Target, a GST N-terminal domain-containing protein from leotiomyceta: MSSSLKPLVLHAHSTGPNPFKIAIALELLSVPYDVKLWDFGDDPAKGLKGATFLKINENGRVPALEDPNNGVVSWESGACLNYVRRRYDPDGQKLGPRSASGGKPSEQDIVDFEKWEYFLLTTLGPMTGQTNWFRYVC

Starting binder: SFNLPNPETAQIMKMLIKVIAALMQGDPAHARKLDDLIGVAEKSSDKEARRLLRDLQQAKKDYGGDPEKLLQAMMQIHFEFFG

This is the structural model for those sequences.
């Protein structure tokens, strides 16, 4: 099933936390992808501010995500994550709010997932205090 | 931290993320995936890959039987080298 998908392309830099957020979602959803790494600076072929990358994201920032299966290009961590979830987990069955009791998620469960999602998208520091969040979303 | 974008760095980063995701899912394949990553790091001549190797081997030794602690260690390693 997922083996028929063309791999998505996750554009990243080797330092910085932002590719991790999208890559984890892709892994948890079993969506195939490749990582393309870029340099800082304006080298035309390799730089985030170079002509080649600016055609992908005019702001010269990562992450950016290309989906060759339908021609979609997305950038901004939140937009990338929302796209991946909407396209590859539309029912939220693999990566979405969870009830501790196993039933329908409550409004609080939904808010808790959204708070964690926002925290993940905005935080660069160590994730050690947050490693249990996946039990509420997987 | 890894210095420059290149295919080996992308491979190592992705392999580490796969170990982390497997641990999050409770998938016993995390152990094989960690061993595969260790193997790639062992074959690398890159100085950062050799430093990563030592950390991976230590985490496996310390926490290989405790998936929750191993996950915490793998996350810390990820952010040390790629954060």
């Amino acid at each position: 099933m997922s083996s028929s998908l063309k791999p998505l392309v996750l554009h990243a830099h080797s330092t910085g936390p932002n590719p991790f957020k999208i890559a984890i979602a892709l892994e948890l959803l079993s969506v195939p992808y490749d990582v393309k790494l870029w340099d800082f600076g304006d080298d035309p072929a390799k730089g985030l501010k170079g002509a080649t990358f600016l055609k992908i994201n005019e702001n010269g920032r990562v992450p950016a995500l290309e989906d060759p299966n339908n021609g979609v290009v997305s950038w901004e961590s939140g937009a990338c994550l929302n796209y991946v979830r909407r396209r590859y987990d539309p029912d939220g069955q693999k990566l979405g709010p969870r009830s501790a009791s196993g039933g329908k998620p409550s409004e609080q469960d939904i808010v808790d997932f959204e708070k964690w999602e926002y925290f993940l998208l905005t935080t660069l520091g160590p994730m050690t205090g947050q490693t249990n969040w996946f039990r509420y979303v997987c | 931290s890894f210095n420059l974008p290149n295919p080996e760095t992308a491979q190592i980063m992705k392999m580490l993320i796969k170990v982390i995701a497997a641990l999050m899912q409770g998938d016993p394949a995390h152990a094989r995936k960690l061993d595969d990553l260790i193997g790639v790091a062992e074959k690398s001549s890159d100085k950062e890959a050799r430093r990563l190797l030592r950390d991976l081997q230590q985490a496996k030794k310390d926490y290989g039987g405790d998936p929750e602690k191993l996950l915490q260690a793998m996350m810390q390693i990820h952010f040390e080298f790629f954060g």

All structures and outcomes here are computed, so the rankings reflect predicted interfaces and not measured binding.

## Variant 1: Ala21→Leu

The starting binder is the first template, and Ala21→Leu enlarges a residue on its helix 1 that rests against target Glu27. The variant ranks far lower. Leucine reaches target Leu28 as well as Glu27, but contacts change along the helix, and binder Lys14 loses its salt bridge to target Asp34. The helix probably lies too close to the target here to take the extra bulk without adjusting.

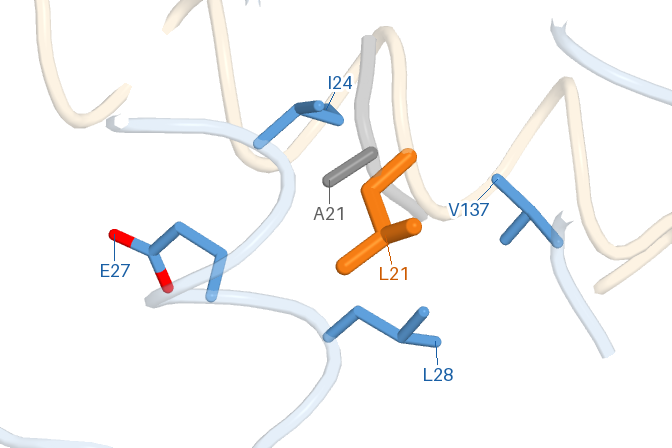
Ala21→Leu, with the old side chain in gray, the new one in orange, and target Ile24, Glu27, Leu28 and Val137 in blue. Here and below, any dashes link polar atoms that lie close in one sampled model; the text counts only contacts that most of the models share.

## Variant 2: Lys18→Tyr

Binder Lys18, on helix 1, lies against target Glu27 and forms a salt bridge with it. The predicted effect of Lys18→Tyr is negative. Tyrosine still touches Glu27, but a neutral ring cannot pair with the carboxylate as a charged amine does, which may account for the drop.

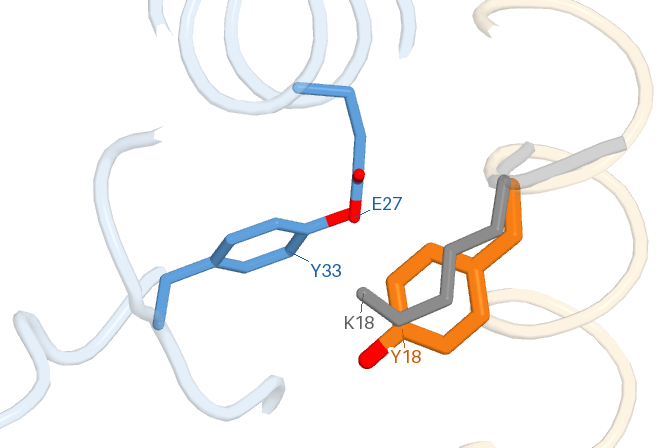
Lys18→Tyr beside target Glu27 and Tyr33.

## Variant 3: Ile17→Thr and His78→Trp

Ile17→Thr changes a helix 1 residue that touches target Phe20, Ala23 and Ile24, while His78→Trp changes a helix 4 residue that also meets Phe20. Together they are predicted to improve binding, and this variant becomes the template.

Thr17 keeps the isoleucine's partners and adds target Glu27, Trp78 covers target Pro17 as well as Phe20, and binder Ala21 now reaches target Leu28. The smaller threonine may let helix 1 settle closer, and the indole offers more nonpolar surface than histidine. Neither mutation is tested alone, so the credit belongs to the pair.

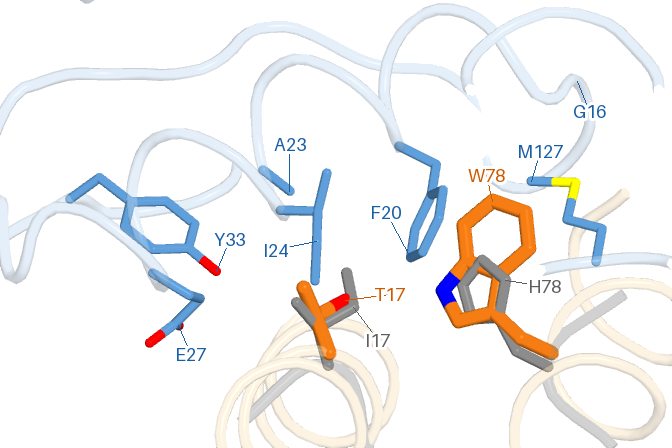
Ile17→Thr and His78→Trp among target residues including Gly16, Phe20, Ala23, Ile24 and Glu27.

## Variant 4: Ala10→Ile

Ala10→Ile puts a branched side chain where binder helix 1 meets Val35 and Leu37 on a target strand. The variant scores about level with the template, which keeps alanine. Isoleucine touches the same two residues, with a few contacts gained or lost elsewhere. This nonpolar patch seems to tolerate a compact hydrophobic group without rewarding it.

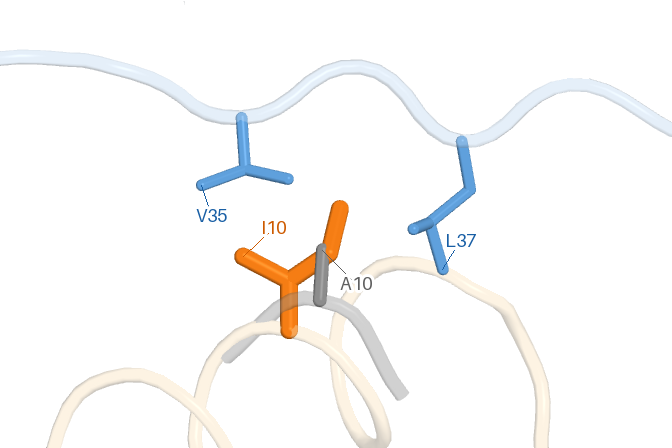
Ala10→Ile with target Val35 and Leu37.

## Variant 5: Thr17→Phe

Binder Thr17 faces Phe20, Ala23, Ile24 and Glu27 on a target helix. With Thr17→Phe, the design scores far below the template. The ring retains the three nonpolar partners but loses Glu27. Although its chemistry suits these neighbors, phenylalanine is probably too bulky for the space between the two helices.

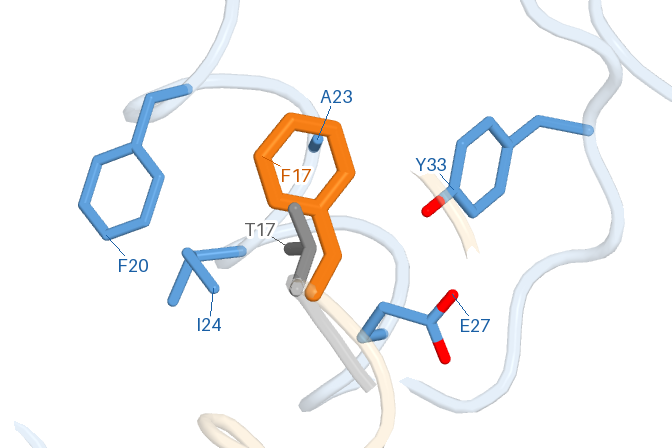
Thr17→Phe with target Phe20, Ala23, Ile24, Glu27 and Tyr33.

## Variant 6: Glu68→Ile

Glu68→Ile removes a negative charge from binder helix 4, at a position that only grazes target Thr131 in the template. The mutation is predicted to impair binding. Isoleucine finds no more than a marginal contact with target Trp133. Glu68 forms a salt bridge with target Arg135 in the starting model, so a lost electrostatic attraction is plausible, though the template's own contacts do not establish it.

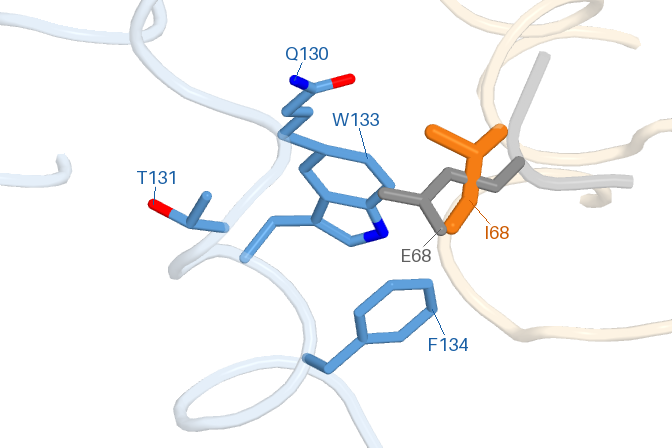
Glu68→Ile near target Gln130, Thr131, Trp133 and Phe134.

## Variant 7: Ala10→Met

Ala10→Met replaces the binder methyl group that sits on target Val35 and Leu37 with a long, flexible chain. The predicted effect is strongly negative. Methionine touches the same pair, and binder Met13 loses target Ser14, but both are also true of the harmless isoleucine, so the contacts do not explain the difference. Methionine may simply be too long to fit comfortably.

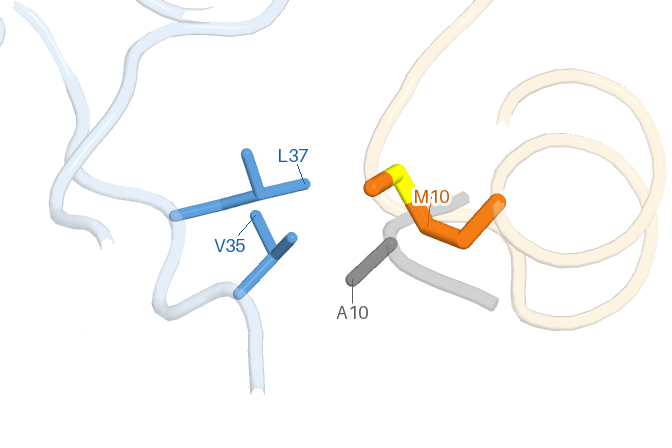
Ala10→Met with target Val35 and Leu37.

## Variant 8: Met24→Trp

On helix 1, binder Met24 lies among target Ile24, Leu28, Pro126 and Trp133. The Met24→Trp variant ranks lower than the template. On the target side, tryptophan keeps Ile24 and Leu28 but exchanges Pro126 and Trp133 for Leu120 and Val137. A flexible methionine probably follows this hydrophobic surface better than a rigid indole can.

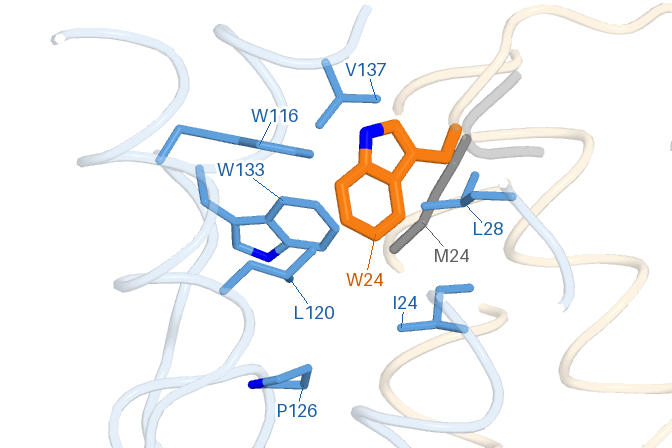
Met24→Trp among target residues including Ile24, Leu28, Leu120, Pro126, Trp133 and Val137.

## Variant 9: Phe82→His

Phe82→His alters the end of binder helix 4, where the main chain forms a hydrogen bond with the backbone of target Gly16. The variant scores below the template. Histidine preserves that bond and adds one to the backbone of target Ser14, so the contacts offer no clear cause. The new bond may not repay the cost of taking a polar ring out of water.

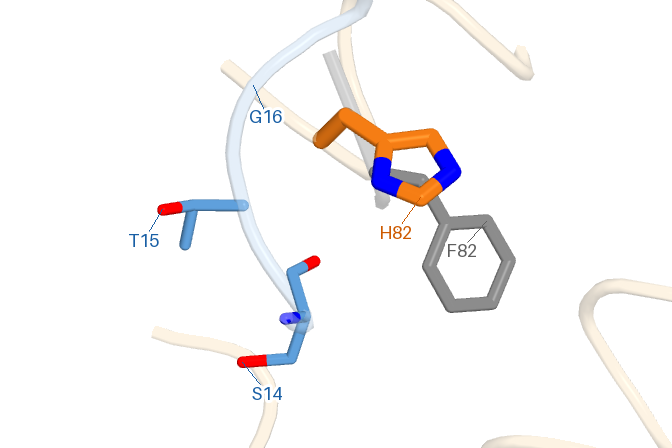
Phe82→His beside target Ser14, Thr15 and Gly16.

## Variant 10: Pro5→Trp

Binder Pro5, in the loop before helix 1, touches target Leu37 and Asp39. Pro5→Trp has a negative predicted effect. Tryptophan leaves both partners for target Lys46, and more distant contacts go too, including the backbone bond between binder Phe82 and target Gly16. Proline restricts the main chain and may help position the start of the helix.

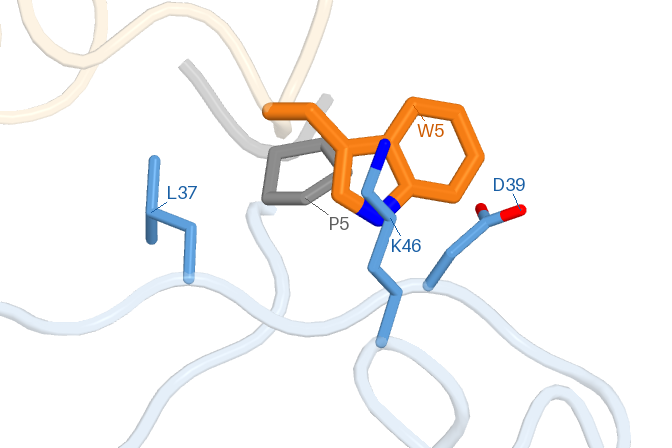
Pro5→Trp with target Leu37, Asp39 and Lys46.

## Variant 11: Ala10→Asp and Glu68→His

Ala10→Asp adds a charge where the binder meets target Val35 and Leu37, and Glu68→His replaces a residue in faint contact with target Thr131. The combination ranks far lower. Asp10 only brushes the strand, and His68 has no consistent partner on the target. A carboxylate facing nonpolar side chains is a likely liability, but this variant cannot separate the two mutations.

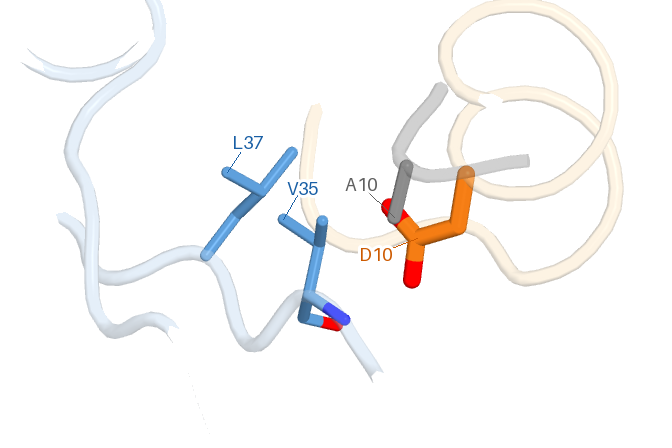
Ala10→Asp with target Val35 and Leu37.

## Variant 12: Thr17→Leu

Thr17→Leu places a larger aliphatic group at the binder position facing target Phe20, Ala23, Ile24 and Glu27. It is predicted to impair binding severely. Leucine holds only Phe20 and Ala23, and binder Ala10 comes away from target Val35 and Leu37. Leucine branches farther from the backbone than threonine or the original isoleucine, and bulk at that distance may push helix 1 off the target. The same reading fits phenylalanine.

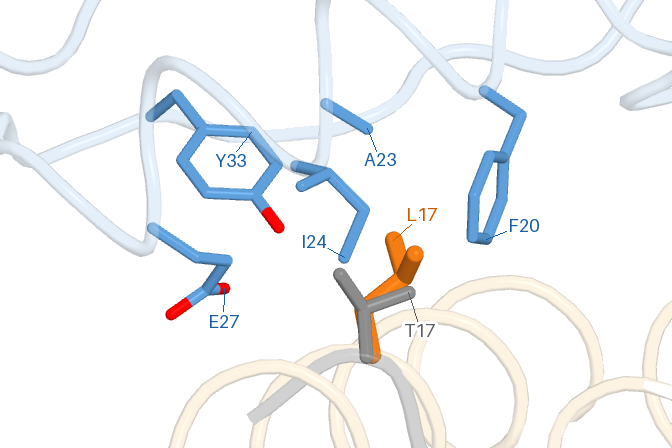
Thr17→Leu with target Phe20, Ala23, Ile24, Glu27 and Tyr33.

## Variant 13: Pro5→Ile

Pro5→Ile exchanges the binder's loop proline, next to target Leu37 and Asp39, for a branched hydrophobic residue. The result scores below the template. Like tryptophan, isoleucine contacts target Lys46 instead, while binder Leu4 picks up target Asp39. Two quite different replacements behaving alike suggests that proline's backbone shape matters more here than hydrophobicity.

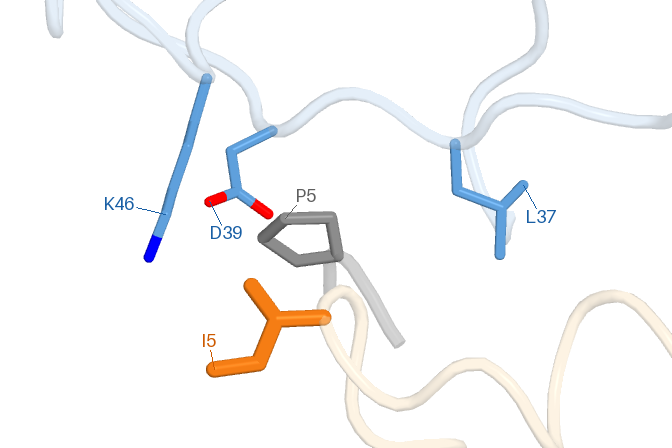
Pro5→Ile with target Leu37, Asp39 and Lys46.

## Variant 14: Asn6→Lys

Binder Asn6, at the start of helix 1, makes only glancing contact with target Leu37. The predicted effect of Asn6→Lys is positive, and the mutation joins Thr17 and Trp78 in the template. Lysine lies along target Leu37 and Trp38 and forms a salt bridge with target Asp39. Both parts of the side chain probably contribute, with the methylene groups covering the strand and the amine reaching the acid just beyond it.

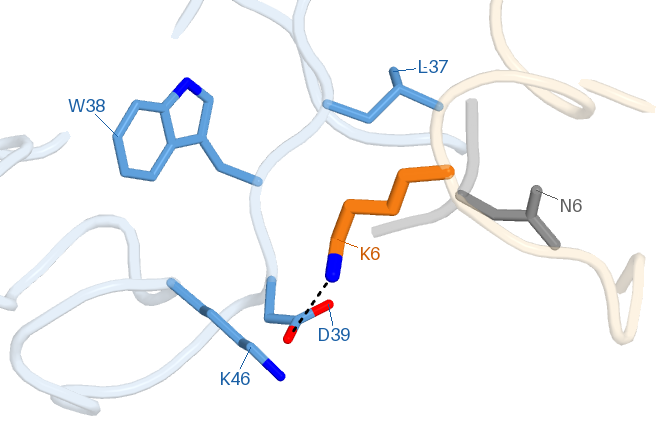
Asn6→Lys with target Leu37, Trp38, Asp39 and Lys46.

## Variant 15: Thr9→Asp and Lys14→Asn

Thr9→Asp and Lys14→Asn both fall on binder helix 1. Thr9 touches target Leu37, while Lys14 leans on target Tyr33 and forms a hydrogen bond with its backbone. This variant scores far below the new template.

Asp9 scarcely reaches Leu37, and Asn14 makes a hydrogen bond to Tyr33 but no longer lies against it. Binder Lys6 also loses its hold on the strand and its salt bridge. The new acid may disfavor the nonpolar patch or draw Lys6 away, and asparagine may be too short to cover the tyrosine. Either mutation, or both, could be responsible.

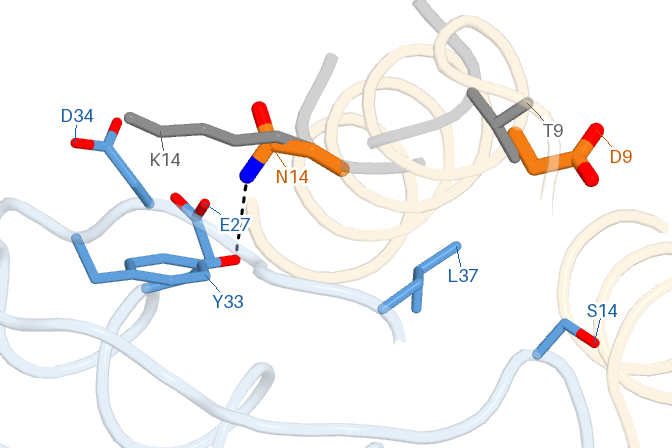
Thr9→Asp and Lys14→Asn with target Ser14, Glu27, Tyr33, Asp34 and Leu37.

## Variant 16: Lys33→Tyr

Lys33→Tyr changes a residue on binder helix 2 that has no lasting contact with the target. The ranking is essentially unchanged, and the template keeps lysine. Tyrosine makes no stable contact either, which probably explains the neutral result. The salt bridge between binder Lys18 and target Glu27 is absent from this model at no evident cost, so the penalty for Lys18→Tyr may involve overall charge or ring bulk more than that single pairing.

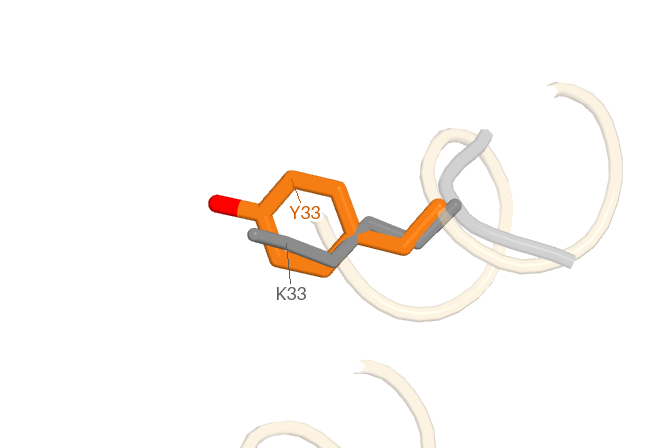
Lys33→Tyr on the binder, with no target residue near enough to be drawn.

## Variant 17: Ala10→Asp

Ala10→Asp now comes alone, at the binder position that sits on target Val35 and Leu37. Its predicted effect is strongly negative. Aspartate hardly engages either residue, and the binder shifts on the target. Binder Lys6 loses target Trp38 and Asp39, and binder Thr9 loses target Leu37. The cost of burying a charge against a nonpolar strand is the likely cause. This mutation could be enough to explain variant 11, although the effect of Glu68→His remains unknown.

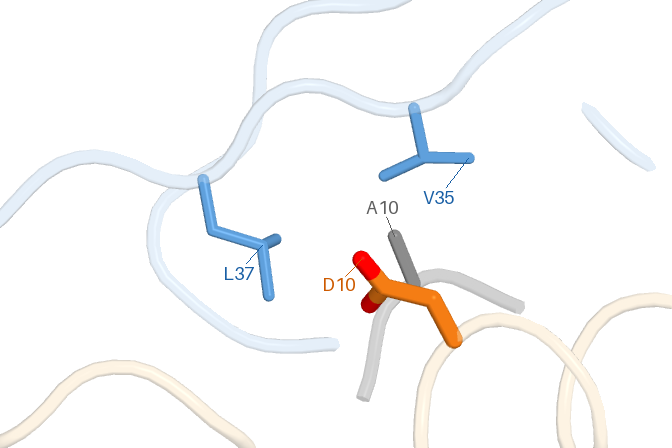
Ala10→Asp beside target Val35 and Leu37.

## Variant 18: Phe79→Gln

Binder Phe79, on helix 4, rests on target Pro17, Gly125 and Pro126. Phe79→Gln ranks about the same as the template and is not carried forward. Glutamine only skims Gly125 and Pro126, and binder Gly83 loses its backbone bond to target Gly16. Meanwhile, binder Met13, Thr17 and Trp78 gain contact with target Leu37, Phe20 and Gly16, respectively, which may offset those losses.

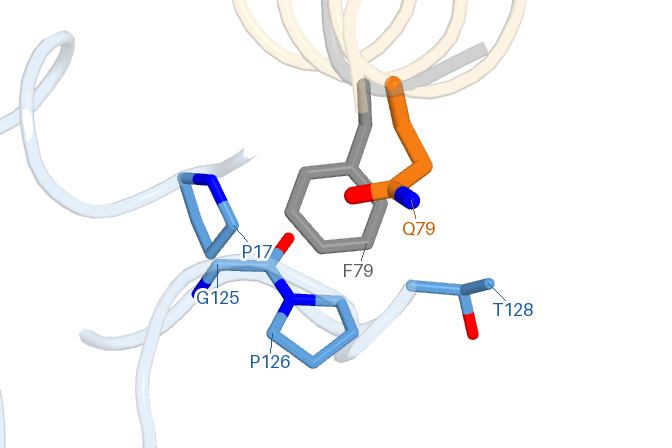
Phe79→Gln with target Pro17, Gly125, Pro126 and Thr128.

## Variant 19: Lys18→Arg

Lys18→Arg swaps one basic residue for another where the binder forms a salt bridge with target Glu27. The predicted effect is neutral, and lysine stays. Arginine reproduces both the side-chain contact and the salt bridge. Taken with the tyrosine result, this suggests that the position prefers a long, positively charged side chain and accepts either one.

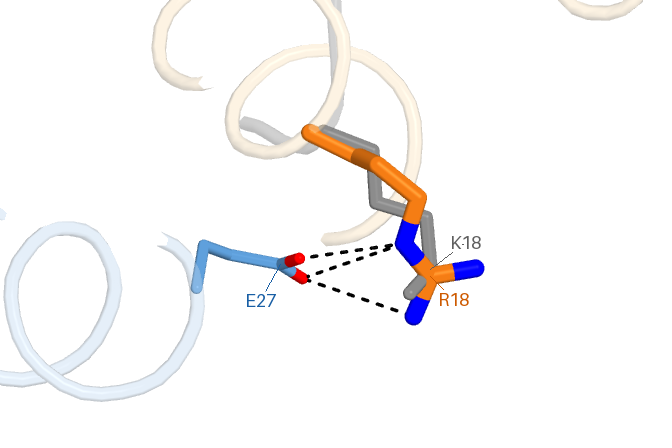
Lys18→Arg beside target Glu27.

## The resulting design

The best design overall is variant 14, which carries Asn6→Lys, Ile17→Thr and His78→Trp. It ranks far higher than the starting binder, and its interface is predicted with confidence.

Final binder: SFNLPKPETAQIMKMLTKVIAALMQGDPAHARKLDDLIGVAEKSSDKEARRLLRDLQQAKKDYGGDPEKLLQAMMQIWFEFFG

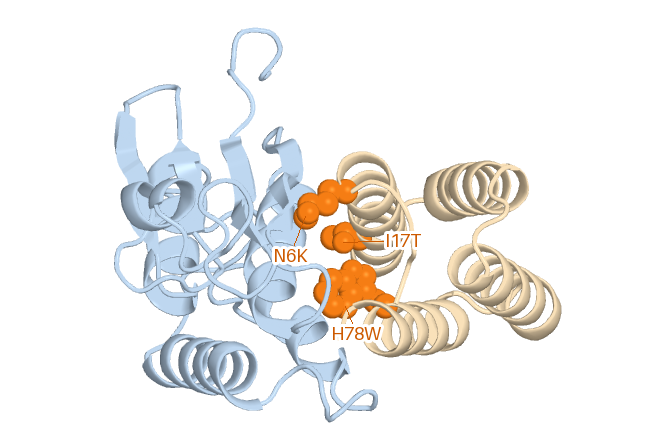
The whole final complex, with the target in pale blue, the binder in pale orange, and side chains that differ from the start as orange spheres.

## What the predictions favor

The predictions favor a binder whose helix 1 lies close against both the target strand around Val35 and Leu37 and the target helix running from Phe20 to Leu28. The closest binder positions call for compact side chains: alanine or isoleucine at 10, threonine at 17 and alanine at 21. Farther along, position 24 does better with a flexible methionine than with tryptophan, and the loop before the helix does best with proline at 5.

Around these nonpolar contacts, the models favor long basic side chains opposite the target's acids, with lysine at 6 for target Asp39 and lysine or arginine at 18 for target Glu27. Binder Lys14 and Gln25 add hydrogen bonds to the target backbone, though neither is tested alone.

On helix 4, the preferred design sets tryptophan at 78 against target Phe20, a choice supported only in combination with Thr17. Glutamate at 68, within reach of target Arg135, ranks above isoleucine. Phenylalanine ranks above histidine at 82, where the main chain bonds to target Gly16, while position 79 accepts glutamine as readily as phenylalanine.

The largest predicted penalties mark what to avoid: an acid or a long chain at binder position 10, leucine or phenylalanine at 17, leucine at 21, and the combination of Asp9 with Asn14.